# Mutations at the interface of a nanobody and a plant COG6 protein

Target sequence: MHISTLVDREVESILERCGMLNKVSYIRNHLKKHSQSEIVLKEEFDLSKPLAEVEEMSLSSVSESLKFFFGLVAGSEGALPEFQQLQVPQLRTEVCSRVSRVLAESYELVYNAVLDPENGYLEPKTVLRHSPDQIRTILGI

Starting nanobody sequence: EVQLVESGGGLVQTGDSLRLSCAASGSLNILSDVAWFRQAPGKQRELVARVLFFNRLDYADFAKVRFTISRDTAKQTVYLQMSSLRPEDTAVYYCAVDVYTKTYWGQGTQVTVSS

Predicted complex (target, then binder):
Amino acid sequence: MHISTLVDREVESILERCGMLNKVSYIRNHLKKHSQSEIVLKEEFDLSKPLAEVEEMSLSSVSESLKFFFGLVAGSEGALPEFQQLQVPQLRTEVCSRVSRVLAESYELVYNAVLDPENGYLEPKTVLRHSPDQIRTILGI
Amino acid sequence: EVQLVESGGGLVQTGDSLRLSCAASGSLNILSDVAWFRQAPGKQRELVARVLFFNRLDYADFAKVRFTISRDTAKQTVYLQMSSLRPEDTAVYYCAVDVYTKTYWGQGTQVTVSS
Repeated sequence: MHISTLVDREVESILERCGMLNKVSYIRNHLKKHSQSEIVLKEEFDLSKPLAEVEEMSLSSVSESLKFFFGLVAGSEGALPEFQQLQVPQLRTEVCSRVSRVLAESYELVYNAVLDPENGYLEPKTVLRHSPDQIRTILGI
Repeated sequence: EVQLVESGGGLVQTGDSLRLSCAASGSLNILSDVAWFRQAPGKQRELVARVLFFNRLDYADFAKVRFTISRDTAKQTVYLQMSSLRPEDTAVYYCAVDVYTKTYWGQGTQVTVSS
């Protein structure tokens, strides 16, 4: 299996388990309604309400997903659980590094979306326990 | 910024296959949206295929059966495999990538399909 395929599958699995996959998806789509994107047009998006008013993106839903995400990132020292199953040490290290970089990027999308006052989040700091830089430090990247 | 370089175009006959490549200088990953577009002379540029974040694929109707888009994040490359080419597929093919909210474009590669 190609290493980039393993990285992609692992990122998707981790984000799905912590409930962040759909949230990252929704945030990306929401951002594009105000964007210069020519790949995904504005007509493909729901334009009518602040992000925080979407049920999947409510502060409580985001808070629950972030608690799980922080638990995975700061949990067992040395690795995220899925990496422990790889049989080749060099492959495991490479996959872990690349997965960590994409996880940090995914968190930064959520962090910025929740912090943006136009998105309608009240008390965003109650759920944003770490900055994106702190997450990178914890992940060793 | 992201730089994109297309290659693999050329002159082929009806029924032939071609594989277009787009080398990216940037950080393509599973979060990236990438696409191939084409522009025939005198026509507007049109979407051929796209790979949306988490590898969600979307094709124009004319491409659904005959073309395959893929992304290789290790090689930082986007591909378009074209088969059963027809004269109406003649166009300049462009690679595109979204970085945050902005689309970046390659310079294009010419595909010409003779009768």

The target is a seed-plant protein containing the C-terminal domain of Conserved Oligomeric Golgi complex subunit 6 (COG6), and the sequence may cover just one domain. The site combines helices bearing hydrophobic and charged side chains with a target loop running from Ser35 to Val40. All three of the binder's variable loops (CDRs) and part of its framework meet this surface.

Every structure here is a computational prediction, and every outcome comes from scoring its interface rather than from measurement. Each design is compared with its parent, the best design so far. Numbering is sequential along each chain and follows no antibody scheme.

## 1. D98N

D98N, in CDR3, is predicted to be very harmful. In the parent, Asp98 forms a salt bridge with target Lys32, hydrogen-bonds to target Ser37 and rests against target Ile39. Asparagine keeps the size but removes the charge, so losing the salt bridge is a plausible cause, although the mutant cannot be placed reliably on the target.

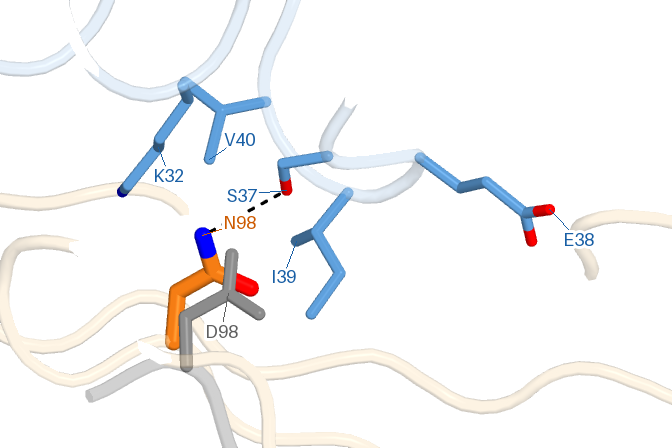
D98N near target Lys32, Ser37 and Ile39, with the old side chain gray, the new one orange and target residues blue. Dashes in these pictures mark polar contacts in a single prediction; a bond that most other predictions lack is treated as absent in the text.

## 2. A35Y

The calculation strongly disfavors the CDR1 mutation A35Y. The methyl group of Ala35 lies against target Ile39, where a tyrosine ring may simply not fit. No dependable model of the complex emerges to confirm this.

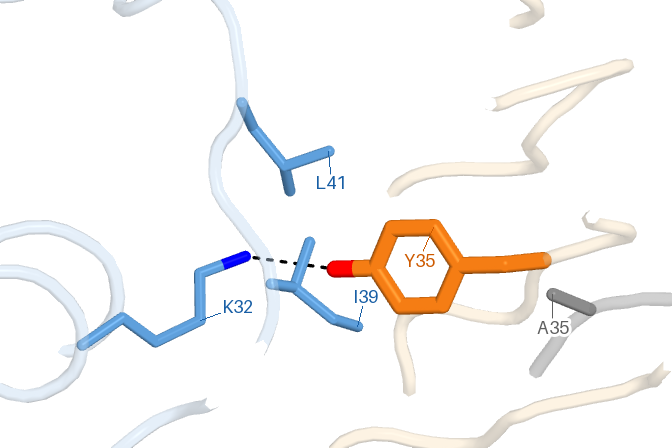
A35Y with target Lys32, Ile39 and Leu41.

## 3. L31F and N55D

Pairing L31F in CDR1 with N55D in CDR2 gives a design inferior by the score. Binder Leu31 contacts target Val102 and Glu105 and makes a backbone hydrogen bond to target Arg28, while Asn55 grazes target Asp8. Phenylalanine could crowd the first site and aspartate could be repelled at the second, but the binding geometry is uncertain and neither effect is isolated.

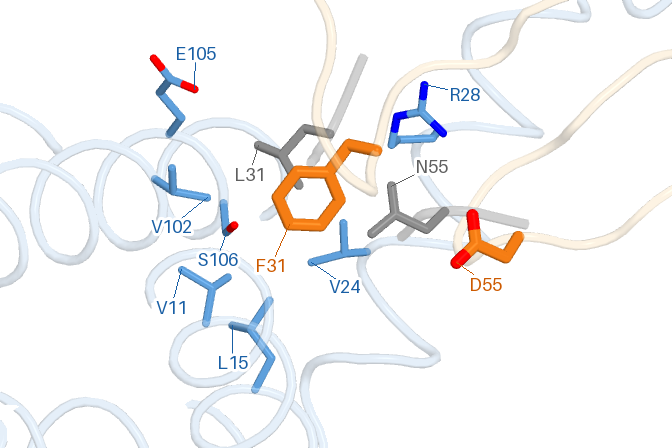
L31F and N55D with target residues including Arg28, Val102 and Glu105.

## 4. R56K and V97L

R56K in CDR2 and V97L in CDR3 are together predicted to be helpful, and this design becomes the parent. Neither arginine nor lysine at position 56 holds a steady target contact, and position 97 only brushes target Ile39 before and after.

The contacts change elsewhere. Binder Phe37 gains packing with target Glu38, binder Tyr100 reaches target Leu109, and the backbone of binder Ala74 hydrogen-bonds to target Ser4. Binder Thr101 and Thr103 give up some contacts with the target loop. The conservative mutations may therefore act indirectly, by adjusting how the nanobody sits.

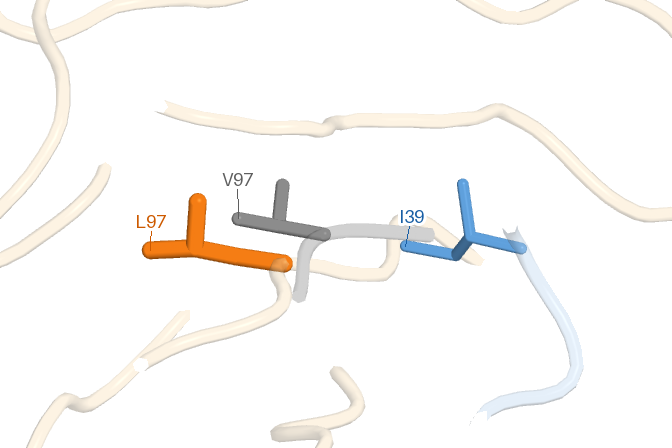
V97L beside target Ile39.

## 5. N29Y and L31V

The CDR1 pair N29Y and L31V is far inferior by the score. In the parent, both positions touch target Val102, and Asn29 hydrogen-bonds to target Glu105. Tyrosine may be too large to preserve that bond, and valine too short to reproduce leucine's packing. Without a trustworthy bound structure, both explanations remain tentative.

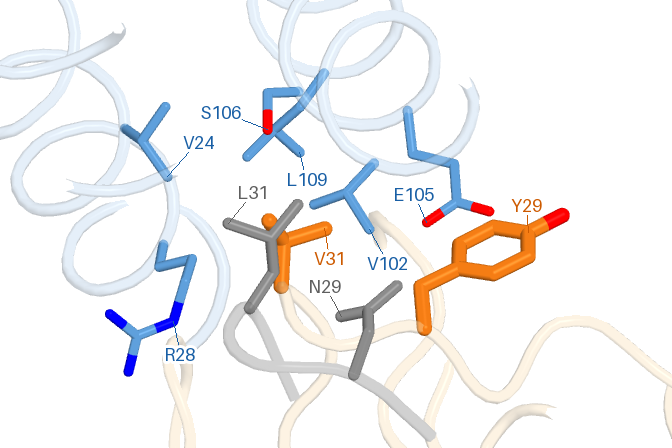
N29Y and L31V with target residues including Arg28, Val102 and Glu105.

## 6. I30V and S32N

The calculation favors I30V with S32N, both in CDR1, and the two are carried forward. Val30 retains isoleucine's packing against target Asp8. Asn32 lightly touches target Arg28, as serine does, and now also target Glu105. In CDR2, Phe53 picks up target Leu21 and Phe54 regains target Val11. Better seating of these aromatic rings could explain the improvement, though neither mutation can be credited alone.

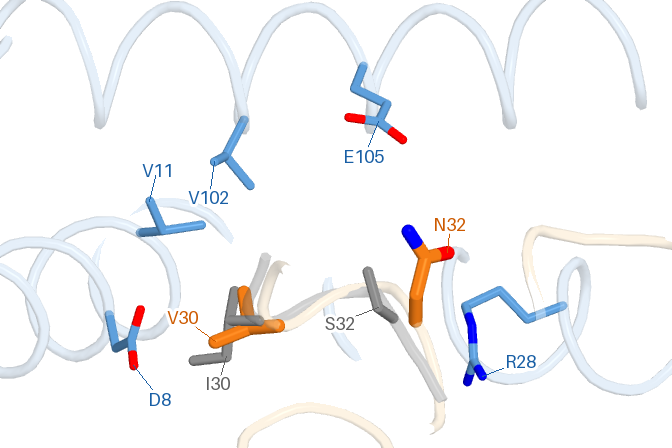
I30V and S32N with target residues including Asp8, Arg28 and Glu105.

## 7. D33E and F54L

Combining D33E in CDR1 with F54L in CDR2 is predicted to be very harmful. Glu33 keeps aspartate's salt bridges to target Arg28 and Lys32 and adds contact with target Val40. Phe54 covers target Val11, Glu12, Leu15 and Leu21, whereas leucine reaches only Glu12 and Leu21. Reduced hydrophobic coverage probably contributes, but the longer acid may also displace the binder, which loses hydrogen bonds to target Ser4 and Glu105.

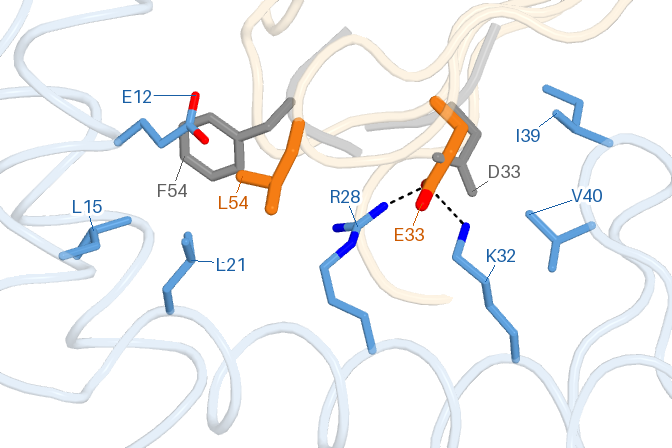
D33E and F54L with target residues including Leu15, Leu21, Arg28 and Lys32.

## 8. F54W

F54W, alone in CDR2, is disfavored by the calculation. Tryptophan covers the same target residues as phenylalanine and adds a hydrogen bond to target Glu12, so the local contacts do not explain the result. Binder Tyr100, however, loses its packing with target Leu31 and its hydrogen bond to target Glu105. Accommodating the larger ring may carry a cost elsewhere.

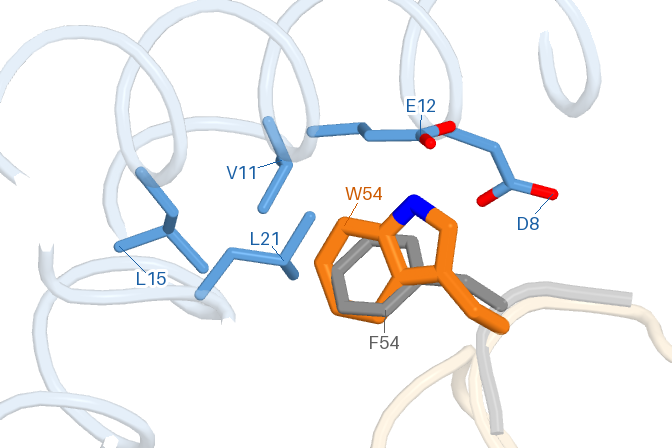
F54W with target Asp8, Val11, Glu12, Leu15 and Leu21.

## 9. D33E and T101G

With D33E in CDR1 and T101G in CDR3, the design is far inferior by the score. Glu33 keeps the salt bridge to target Lys32 but loses target Arg28, while binder Asp98 switches from that lysine to the arginine. Gly101 makes a backbone hydrogen bond to target Ser35 but lacks threonine's packing against target Leu31 and His34. Rearranged charges, lost packing and a more flexible loop could all contribute.

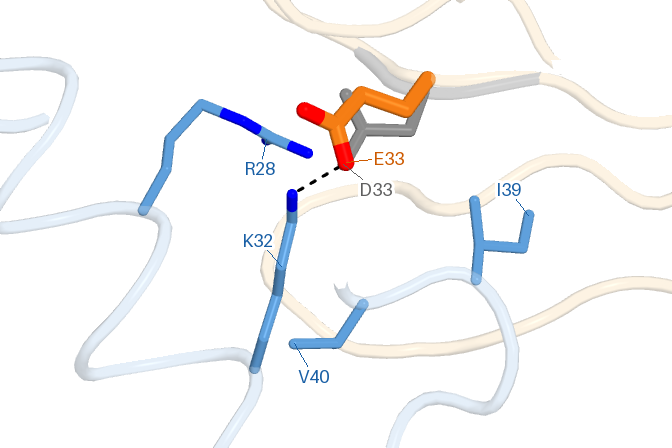
D33E with target Arg28, Lys32, Ile39 and Val40.

## 10. L31I and Y100W

L31I in CDR1 plus Y100W in CDR3 is predicted to be harmful. Binder Ile31 still touches target Glu105 but loses target Val102 and the backbone hydrogen bond to target Arg28. Trp100 keeps target Leu109 and adds target Glu108, giving up tyrosine's contacts with target Leu31 and Glu105. Isoleucine's branching near the backbone and the loss of tyrosine's hydroxyl are both possible causes.

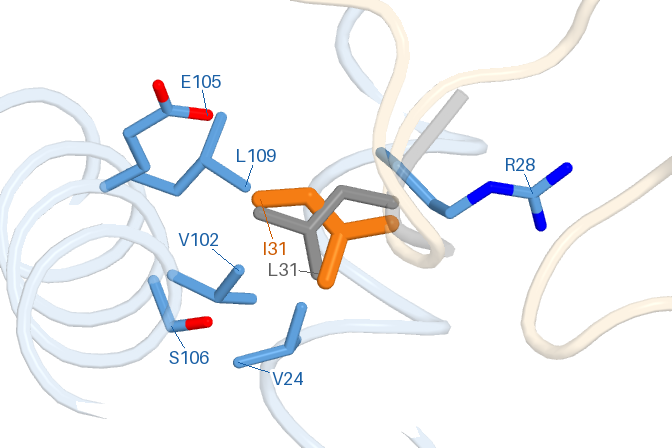
L31I with target residues including Arg28, Val102 and Glu105.

## 11. V30P and T101P

The prolines introduced by V30P in CDR1 and T101P in CDR3 are strongly disfavored by the calculation. Pro30 retains target Asp8 and also meets target Val102. Pro101 exchanges packing against target Leu31 and His34 for a backbone hydrogen bond with target Gln36, and neighboring Tyr100 trades target Glu105 and Leu109 for target Ser35. Proline's restricted backbone may steer CDR3 away from the helices.

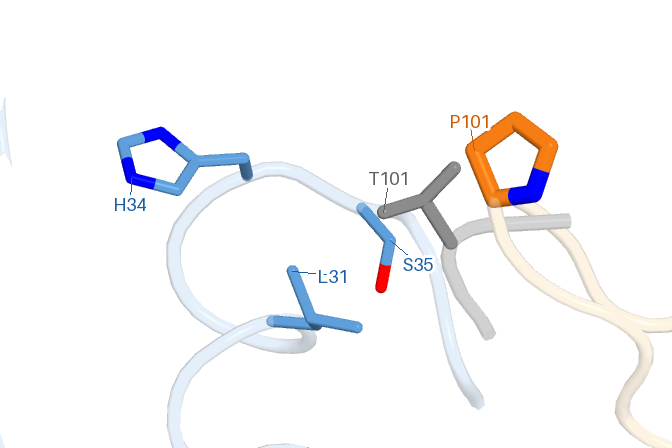
T101P with target Leu31, His34 and Ser35.

## 12. F54R and L97N

F54R in CDR2 and L97N in CDR3 yield a design far inferior by the score. Arg54 leaves phenylalanine's largely hydrophobic patch, forming a salt bridge with target Glu16 and a hydrogen bond with target Asn22. Binder hydrogen bonds to target Ser4 and Asp8 disappear, while Asn97, like leucine, only skims target Ile39. The new polar contacts apparently cannot replace the ring's packing, though Asn97 might also unsettle CDR3.

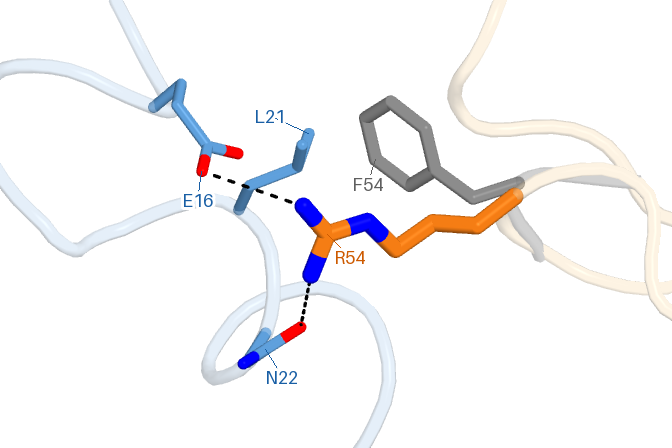
F54R with target Glu16, Leu21 and Asn22, the parent binder superimposed on the new pose.

## 13. F53M

The CDR2 mutation F53M is superior by the score and joins the parent. Methionine preserves packing against target Val24, Ser25 and Arg28 while releasing target Leu21. Elsewhere, binder Leu31 gains target Ser106, binder Phe54 loses target Val11, and binder Tyr100 loses target Leu31. The contacts alone do not explain the gain; a flexible, unbranched side chain may fit this helical surface more comfortably than a rigid ring.

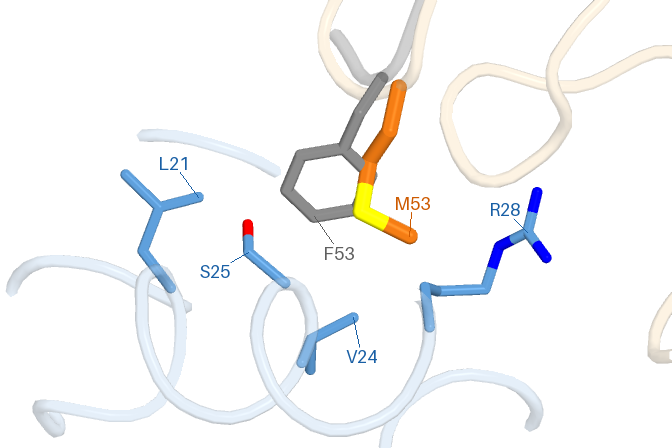
F53M with target Leu21, Val24, Ser25 and Arg28.

## 14. M53I and D98E

M53I in CDR2 together with D98E in CDR3 is predicted to be very harmful. Ile53 loses contact with target Ser25. Glu98 still hydrogen-bonds to target Ser37 and adds a backbone bond to target Arg28, but it touches target Lys32 without a salt bridge and leaves target Ile39. The salt bridge between binder Arg50 and target Glu44 also breaks. Side-chain length may thus matter alongside charge at position 98, although M53I could share the blame.

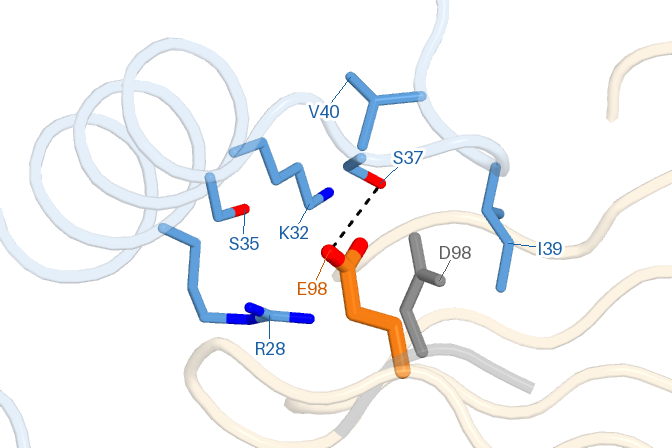
D98E with target residues including Arg28, Lys32, Ser37 and Ile39.

## 15. V30L and T103V

The calculation strongly disfavors V30L in CDR1 combined with T103V in CDR3. In the parent, Val30 lies against target Asp8, and Thr103 has only glancing contact with target Gln36 and Ser37. Position 30 may prefer the near-backbone branching of valine and isoleucine, or threonine's hydroxyl may suit the polar loop. The mutant's placement is too uncertain to decide.

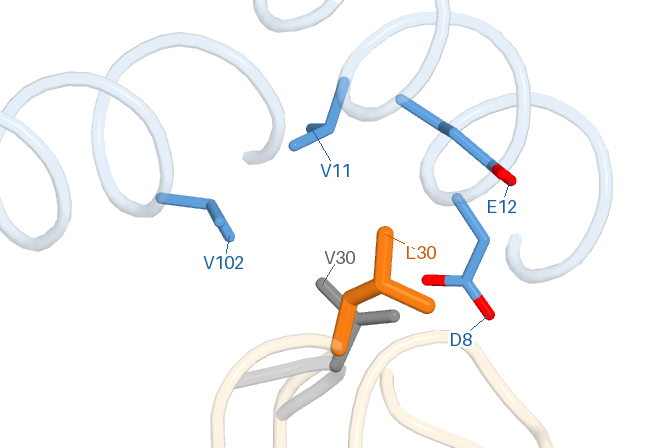
V30L with target Asp8, Val11, Glu12 and Val102.

## The best design and the target's preferences

Design 13 is the best overall. It carries I30V, S32N, F53M, R56K and V97L, is far superior to the start by the score, and has a confidently predicted interface.

Final sequence: EVQLVESGGGLVQTGDSLRLSCAASGSLNVLNDVAWFRQAPGKQRELVARVLMFNKLDYADFAKVRFTISRDTAKQTVYLQMSSLRPEDTAVYYCALDVYTKTYWGQGTQVTVSS

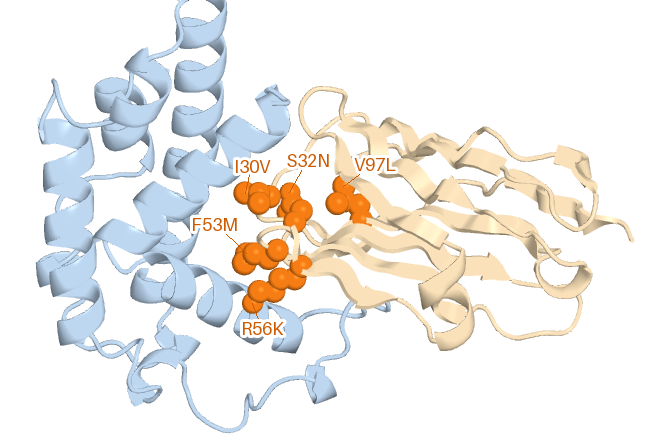
The whole final complex, with the target pale blue, the binder pale orange and side chains that differ from the start as orange spheres.

The predictions favor short acidic side chains facing the target's basic patch: binder Asp33 pairs with target Arg28 and Lys32, and binder Asp98 with the same lysine. Target Ile39 is met by the binder's small Ala35 and Ala96, alongside its Phe37 and Arg50. Binder Arg45 and Arg50 supply positive charges for target Glu38 and Glu44, respectively.

On the helices, the calculation favors closely matched hydrophobic shapes: binder Phe54 against target Leu15 and Leu21, binder Met53 against target Val24, and binder Leu31 against target Val102. The binder's Val30, Tyr100 and Thr101 extend this packing, while its Asn29 and Asn55 hydrogen-bond to target acids.

Single mutations argue most directly against neutralizing binder position 98, placing a bulky ring at 35 or enlarging the ring at 54. Paired mutations suggest, less conclusively, avoiding longer acids at 33 and 98, leucine or arginine at 54, replacements for binder Leu31, and glycine or proline at 101. Overall, the predictions favor modest changes that preserve the central salt bridges and hydrophobic packing.